Nanobody variants against a BrnT family toxin

A phenylalanine in a helix near the C terminus of the target, a BrnT family toxin, marks the binding site, where it meets the framework of a nanobody (VHH) binder. All structures and binding effects described here are predictions from evaluating modelled interfaces, not measurements.

Target sequence: MKIEFDEEKRQRTLADRGLDFADATLVFDGPKFTVLDDREDYGEERFLTLGYLGDRLVAIIWTPRGAARRVISMRKCIDRERRKFRRFVGRSG

Starting nanobody: QVQLVESGGGLVQPGGSLRLSCAASGFTFSSSSMTWVRQAPGKGPEWIAVIFAVGLIDRTDSTKGRFTISRDNAKNTLYLQMTSLKPEDTALYYCAKFTAYDDYGEYRGPGTQVTVSS

Modelled complex:
Amino acid sequence: MKIEFDEEKRQRTLADRGLDFADATLVFDGPKFTVLDDREDYGEERFLTLGYLGDRLVAIIWTPRGAARRVISMRKCIDRERRKFRRFVGRSG
Amino acid sequence: QVQLVESGGGLVQPGGSLRLSCAASGFTFSSSSMTWVRQAPGKGPEWIAVIFAVGLIDRTDSTKGRFTISRDNAKNTLYLQMTSLKPEDTALYYCAKFTAYDDYGEYRGPGTQVTVSS
């Protein structure tokens, strides 16, 4: 899976939060939950993926760019997101 | 107004295949992201797959690629093609239109039962 991102934002997020946009494929390829992010009118479709980066449960905001996913934001999940993830992900397979 | 109605469930032997359908009305289907969820007896719901308006898909790792989501926008219909079915796949399967922060306003159908048993 190809990903893209703004390099300056990647560096800022890494410095401020210890989360690297370049690691997004690890989240996308593991146990995850993806829905439409409709909190605002962004002028494009944006999607929220909840999943693990290591032992941290993270939220990735992204948008499609052809075959790639453009990562817009990466942060720790808030309580509501953790509850939704536990509700829908991590069952026996 | 929003209506989602699933069909295509039933009793199937292990190793079998089923195609579930979800007929949608009351909203602009072609511009909506659509989701399949299942719920086994006595368990919480499990997210299976989403298909975005642009046709891109994302799906759960837990089914190991055996289930394929698709859509037919001309017929306002969502599909789930299931193959190599196992007893563990026994559940109520329903389609849904919900988003990141709409835990209480999500729209779902009543579901179609899939039972995998010899």
């Amino acid at each position: 899976m190809k990903i893209e991102f703004d390099e300056e934002k990647r560096q800022r997020t890494l410095a401020d939060r210890g989360l690297d946009f370049a690691d997004a494929t690890l989240v996308f390829d593991g146990p995850k939950f993806t829905v439409l992010d409709d909190r605002e009118d962004y002028g494009e479709e944006r999607f929220l993926t909840l999943g693990y980066l290591g032992d941290r449960l993270v939220a990735i905001i992204w948008t499609p760019r052809g075959a790639a996913r453009r990562v817009i934001s990466m942060r720790k999940c808030i309580d509501r997101e953790r509850r939704k993830f536990r509700r829908f992900v991590g069952r026996s397979g | 107004q929003v209506q989602l109605v699933e069909s295509g469930g039933g009793l199937v032997q292990p190793g079998g295949s089923l195609r579930l359908s979800c007929a949608a009305s009351g909203f602009t289907f072609s511009s909506s992201s659509m989701t399949w969820v299942r719920q086994a007896p006595g368990k919480g719901p499990e997210w299976i797959a989403v298909i975005f308006a642009v046709g891109l898909i994302d799906r759960t790792d837990s089914t190991k690629g055996r289930f394929t989501i698709s859509r037919d926008n001309a017929k306002n219909t969502l599909y789930l093609q299931m193959t190599s079915l196992k007893p563990e796949d026994t559940a109520l399967y329903y389609c849904a239109k919900f988003t990141a922060y709409d835990d209480y306003g999500e729209y779902r159908g009543p579901g179609t039962q899939v039972t995998v048993s010899s």

Numbering runs sequentially along each chain and follows no antibody scheme. That phenylalanine, target Phe88, initially lies against binder Val37, Pro45 and Trp47. The binder's CDR2 covers target strands around Thr34, Phe47 and Trp62, while CDR3 runs alongside target Leu36 and Asp38. Every mutation is in the binder, and each candidate is built on the running best.

The CDR3 mutation p.Tyr101Ser outperforms the starting design in silico. Tyrosine lies against target Arg39, Arg80 and Glu81 and hydrogen-bonds to Glu81. Serine instead engages target Asp38, with both backbone and side-chain hydrogen bonding. Nearby, binder Phe98 gains contact with target Phe88 as binder Trp47 loses it. The smaller residue may let CDR3 settle against the target's acidic loop, and it is carried forward.

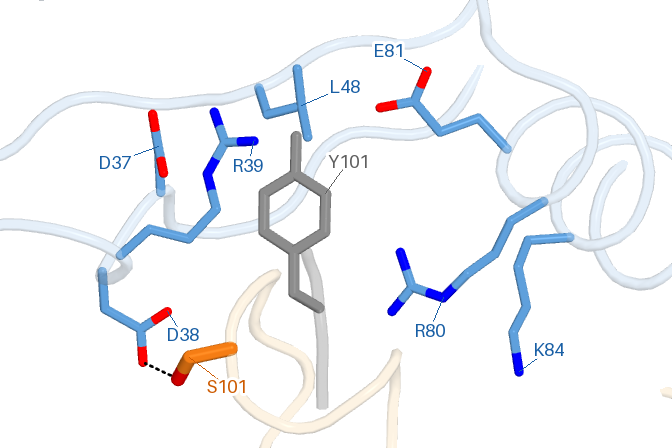
The p.Tyr101Ser site, with the old side chain in gray, the new one in orange and target residues, including Asp38, Arg39, Arg80 and Glu81, in blue. Here and below, any dashes link polar atoms that lie close in one sampled model; the text goes by what most predictions agree on, which may be fewer bonds.

Combining CDR2 and CDR3 changes, p.Phe52Val/p.Phe98Tyr/p.Ala100Asn scores below the running best. Val52 keeps target Phe47 but no longer reaches Thr34 or Val35, and Tyr98 keeps target Phe88 but loses Val35. Asn100 preserves the backbone bond to target Leu36, exchanging contact with Arg39 for a hydrogen bond to Asp37. Thinner coverage of the strand is a plausible cause, though no single mutation can be blamed.

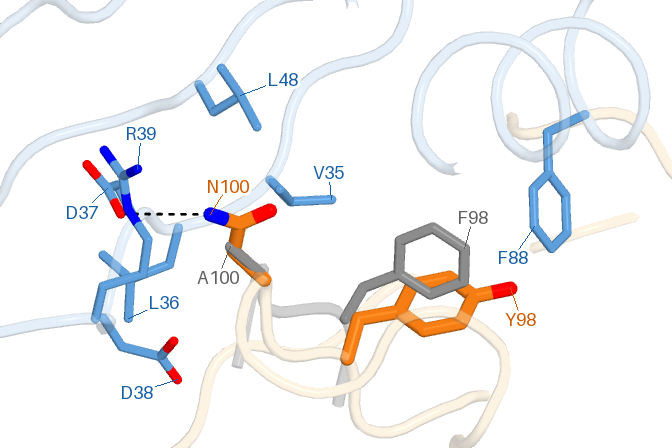
The mutations p.Phe98Tyr/p.Ala100Asn beside target Val35, Leu36, Asp37, Arg39 and Phe88.

In CDR3, p.Thr99Leu leaves predicted affinity essentially unchanged. Leucine still touches target Asp38, but lacks threonine's hydrogen bond to it and its contact with target Leu36. New contacts from binder Trp47 to target Phe88 and binder Phe98 to target Phe33 may offset this. The running best keeps Thr99.

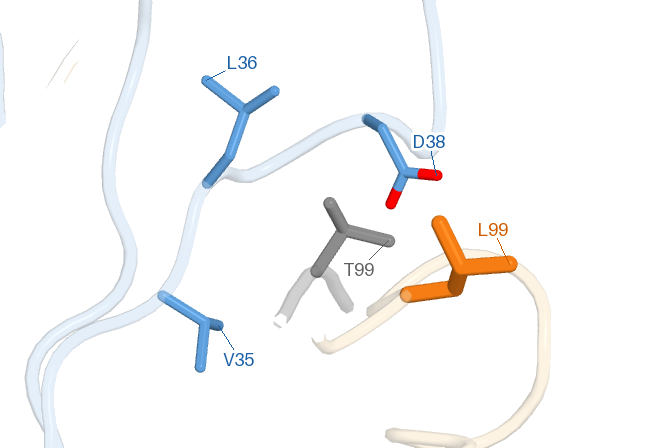
The p.Thr99Leu site with target Val35, Leu36 and Asp38.

The CDR2 mutation p.Asp58Asn is predicted to destabilize the complex severely. Aspartate forms salt bridges with target Lys32 and Arg69 and a hydrogen bond with Thr34, whereas the asparagine candidate cannot be placed reliably on the target. Since the amide is nearly the same size but neutral, the loss of negative charge is the likely cause.

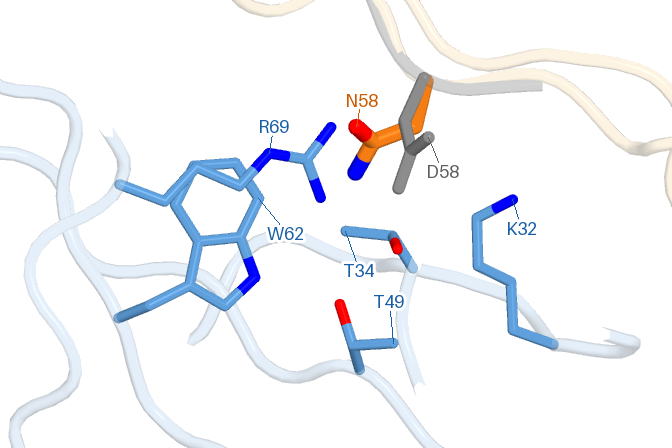
The p.Asp58Asn variant laid onto the earlier design's pose, near target Lys32, Thr34 and Arg69.

At the same position, p.Asp58Tyr scores far below the running best. No dependable binding geometry emerges, so the tyrosine's contacts are unknown. A bulky, neutral ring presumably cannot replace a compact carboxylate between target Lys32 and Arg69.

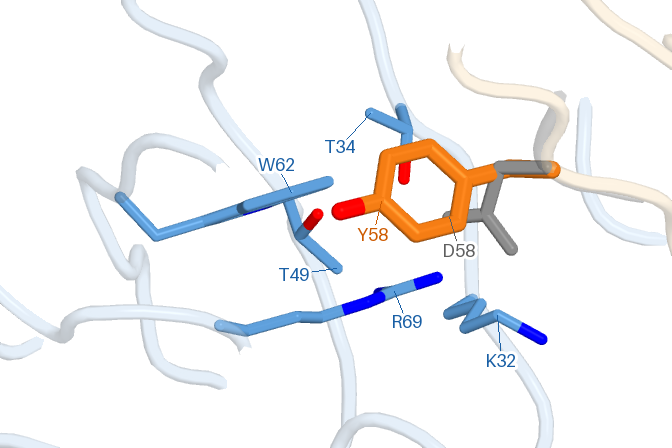
The p.Asp58Tyr variant overlaid on the earlier design's pose, with target Lys32, Thr34, Trp62 and Arg69.

With p.Phe98Arg in CDR3, predicted affinity is much lower. Phenylalanine rests against target Val35 and Phe88, and with arginine the arrangement of the complex becomes uncertain. This hydrophobic patch probably offers little to compensate for stripping water from a charged group.

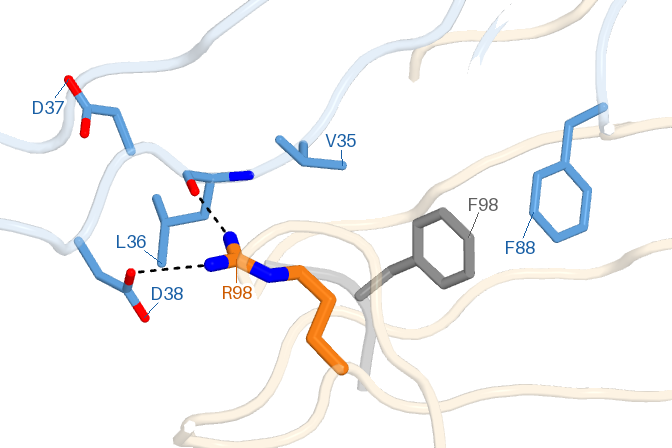
The p.Phe98Arg site with target Val35, Leu36, Asp38 and Phe88.

The candidate p.Arg59Thr, in CDR2, underperforms in silico. Both residues make a backbone hydrogen bond to target Lys32. Elsewhere, binder Leu56 loses target Pro64 while binder Phe98 gains target Phe33, and these shifts do not clearly explain the decline.

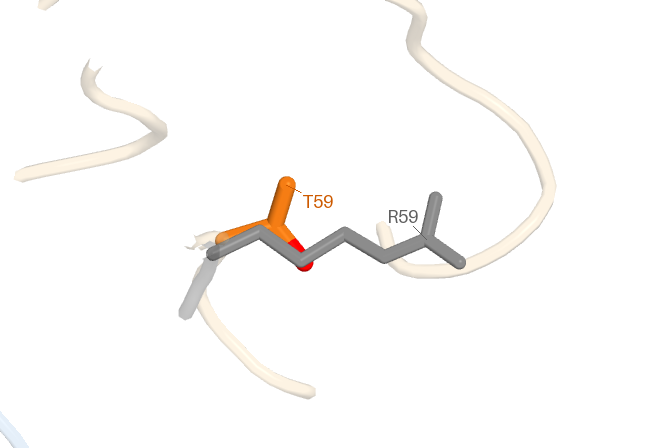
The p.Arg59Thr site, with no target residue near enough to be drawn.

Spanning CDR2 and CDR3, p.Leu56Ile/p.Asp58Lys/p.Tyr104Asp is predicted to destabilize the complex greatly. In the running best, Leu56 touches target Trp62 and Pro64, and Tyr104 touches target Phe33, Val35 and Lys84. The candidate has no trustworthy placement to compare. Lys58 would bring a positive charge toward target Lys32 and Arg69, which could be enough to explain the drop, but the other mutations may contribute.

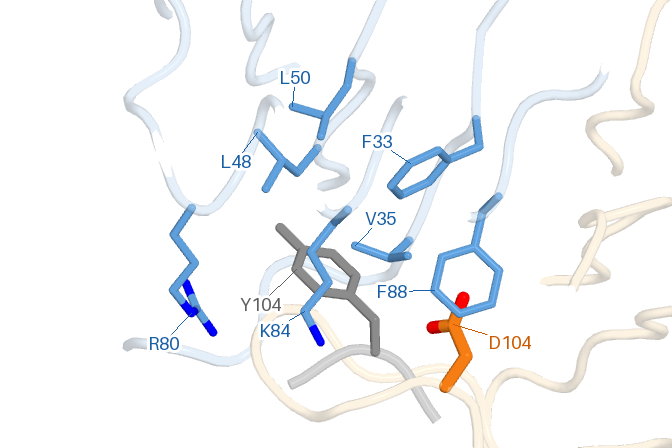
The p.Tyr104Asp site, with the variant laid onto the earlier design's pose, near target Phe33, Val35, Lys84 and Phe88.

For p.Ala53Tyr in CDR2, predicted affinity is lower. Alanine only grazes target Glu45, while tyrosine lies against both Glu45 and Phe47, and binder Phe52 gains target Trp62. The added contacts do not account for the result, and they show that more contact need not mean a better design.

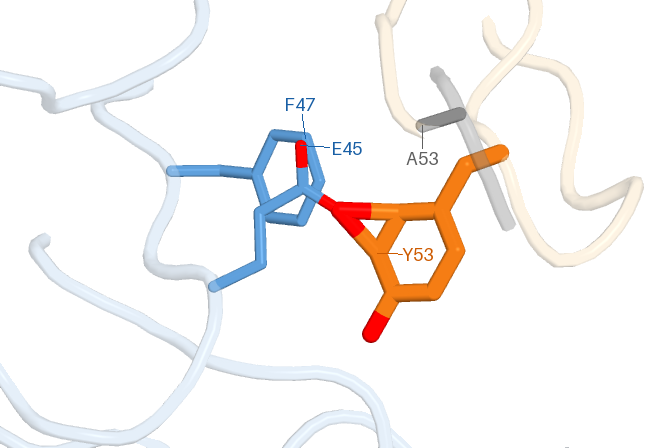
The p.Ala53Tyr site beside target Glu45 and Phe47.

In CDR1, p.Ser33Lys underperforms by a wide margin in silico. Serine makes only glancing contact with target Leu36, and the lysine candidate has no well-defined bound position. Although target Asp38 and Glu45 are nearby, there may be too little room for a long, charged side chain.

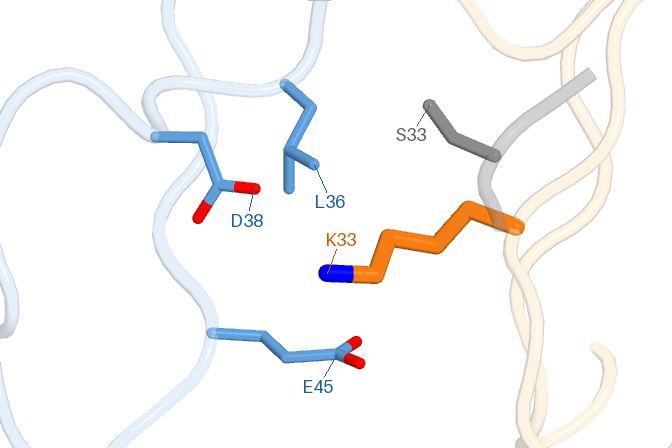
The p.Ser33Lys site with target Leu36, Asp38 and Glu45.

Back in CDR3, p.Thr99Val scores below the running best. Valine replaces the hydroxyl with a methyl group, staying against target Asp38 but losing the hydrogen bond and the contact with target Leu36. Leucine gives up the same interactions without a net penalty, so those losses are an incomplete explanation. Here binder Asp58 also loses its packing against target Thr34, which may matter.

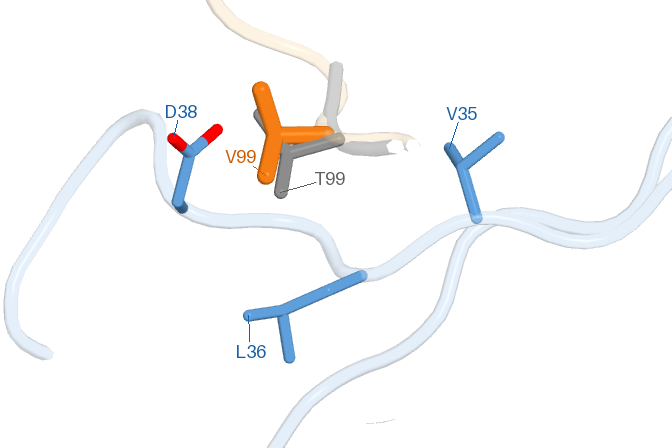
The p.Thr99Val site beside target Val35, Leu36 and Asp38.

The CDR2 mutation p.Val54Ser is predicted to stabilize the complex greatly. Valine scarcely reaches target Glu45, whereas serine hydrogen-bonds to it. A polar donor probably suits this carboxylate better than a hydrocarbon does, and the gain comes even though binder Tyr104 loses target Phe33 and Val35. Ser54 joins Ser101 in the running best.

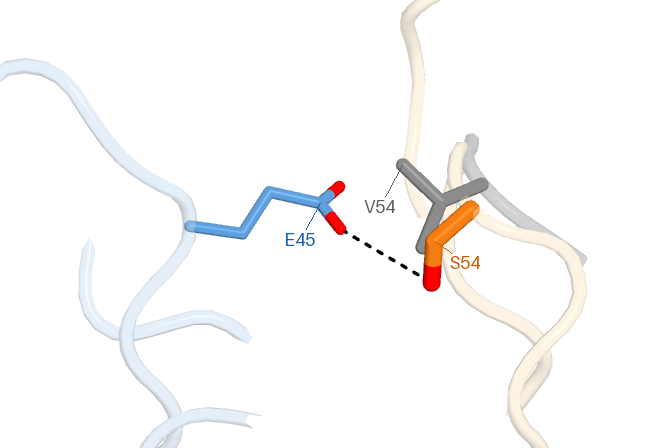
The p.Val54Ser site next to target Glu45.

The candidate p.Ser31Lys/p.Phe98Ile/p.Tyr104Phe scores about level with the running best. Position 31, in CDR1, has no persistent target contact with either residue. In CDR3, Ile98 retains target Val35 and Phe88, suggesting that an aliphatic side chain can serve there. Phe104 trades tyrosine's contact with target Phe88 for Phe33, Val35, Leu48, Glu81 and Lys84. Opposing effects may cancel, and none of these mutations is retained.

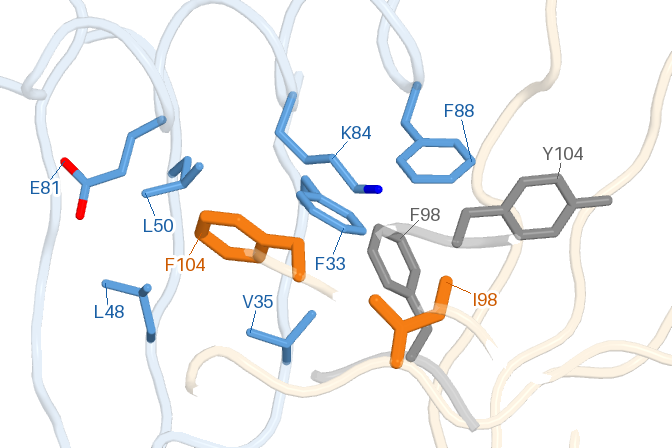
The mutations p.Phe98Ile/p.Tyr104Phe, with the old binder laid onto the new pose, near target Phe33, Val35, Lys84 and Phe88.

On its own, p.Tyr104Phe underperforms in silico. Without its hydroxyl, the ring again leaves target Phe88 for the broader patch around Val35 and Leu48. Meanwhile, target Thr34 loses a backbone hydrogen bond from binder Trp47 and its contact with binder Phe52. The local packing may therefore come at the expense of fit along the strand.

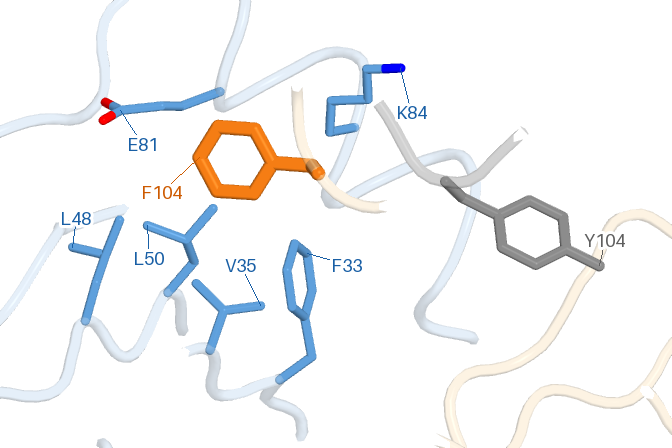
The p.Tyr104Phe site, with the old binder laid onto the new pose, near target Phe33, Val35, Leu48, Glu81 and Lys84.

With p.Ser54Arg/p.Leu56Met/p.Phe98Val, predicted affinity is higher. In CDR2, Arg54 lies against target Glu45 in place of serine's hydrogen bond; the charges are complementary, although no salt bridge is seen. The flexible Met56 keeps target Trp62 and exchanges Pro64 for Phe47. In CDR3, Val98 keeps target Phe88 and exchanges Val35 for Phe33. The framework also gains contacts, with binder Val37 meeting target Phe88 and binder Pro45 pairing its backbone with target Gly90, though binder Trp47 loses its hydrogen bond to target Thr34. The benefit cannot be assigned to one mutation, and all three are carried forward.

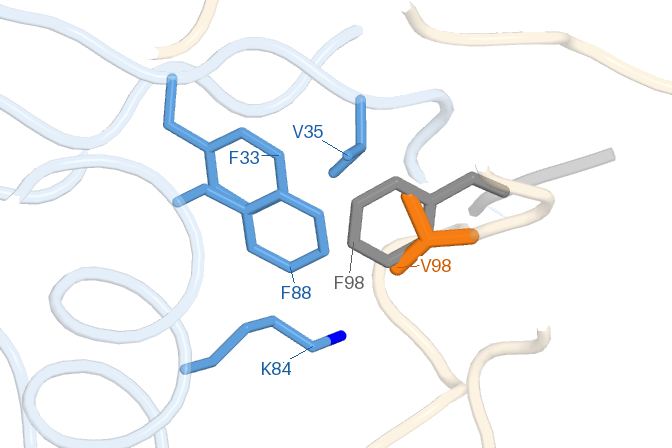
The p.Phe98Val site among target Phe33, Val35, Lys84 and Phe88.

The CDR2 mutation p.Phe52Trp scores far below the running best. Phenylalanine fits against target Thr34, Val35, Leu36 and Phe47, while the tryptophan candidate yields no credible bound arrangement. The larger ring may overfill this space. Valine's reduced reach in the earlier combination is also consistent with a site sized for phenylalanine.

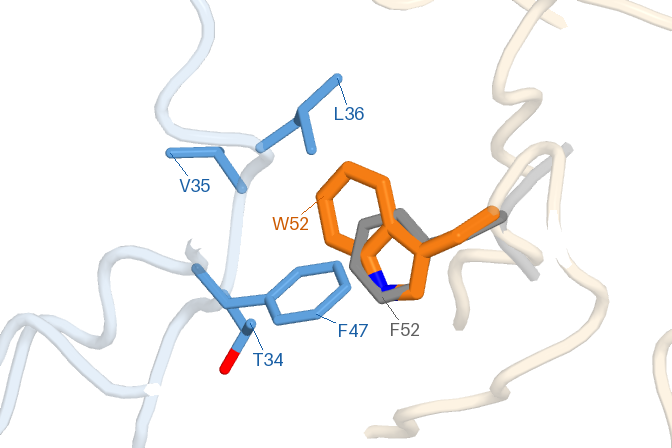
The p.Phe52Trp site with target Thr34, Val35, Leu36 and Phe47.

Applied to the current running best, p.Asp58Tyr is again predicted to destabilize the complex severely. Aspartate still bridges target Lys32 and Arg69 and hydrogen-bonds to Thr34, and tyrosine again leaves the binder's placement unresolved. The intervening mutations apparently do not relieve the need for this charge.

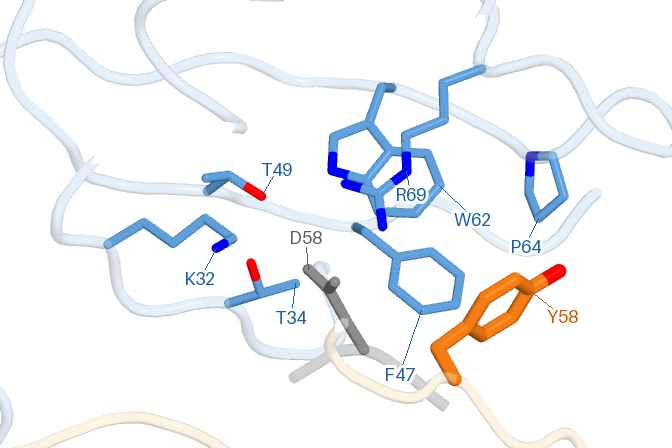
The p.Asp58Tyr site with target Lys32, Thr34, Trp62 and Arg69.

The best design overall carries p.Val54Arg/p.Leu56Met/p.Phe98Val/p.Tyr101Ser relative to the start. It far outperforms the starting design in silico, and its interface is modelled with confidence.

Final nanobody: QVQLVESGGGLVQPGGSLRLSCAASGFTFSSSSMTWVRQAPGKGPEWIAVIFARGMIDRTDSTKGRFTISRDNAKNTLYLQMTSLKPEDTALYYCAKVTASDDYGEYRGPGTQVTVSS

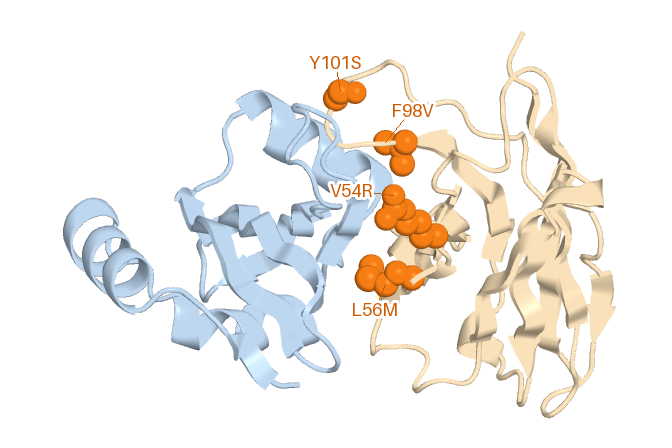
The whole final complex, with the target in pale blue, the binder in pale orange and side chains that differ from the start as orange spheres.

Against this target, the predictions favor a CDR2 with aspartate at position 58, paired with target Lys32 and Arg69, and phenylalanine at 52, lying on the strands around target Thr34 and Phe47. At binder position 54 they favor a polar residue facing target Glu45. Serine is supported on its own, and arginine only together with Met56 and Val98. Binder positions 56 and 98 suit hydrophobic side chains, facing target Trp62 and Phe88 respectively, and framework Val37, Pro45 and Trp47 complete the packing around target Phe88.

In CDR3, the favored arrangement has small hydroxyl-bearing residues at 99 and 101 bonding to target Asp38, although leucine is tolerated at 99, and the backbone of Ala100 pairing with target Leu36. Binder Asp103 and Glu106 add salt bridges to target Arg80 and Arg87 in the final model, though neither is varied. The predictions weigh most heavily against removing the charge at binder position 58, placing long cationic side chains at 33 or 98, and enlarging 52 to tryptophan. Less strongly, they disfavor binder Tyr53, Thr59, Val99 and an unaccompanied Phe104, even where these add contacts.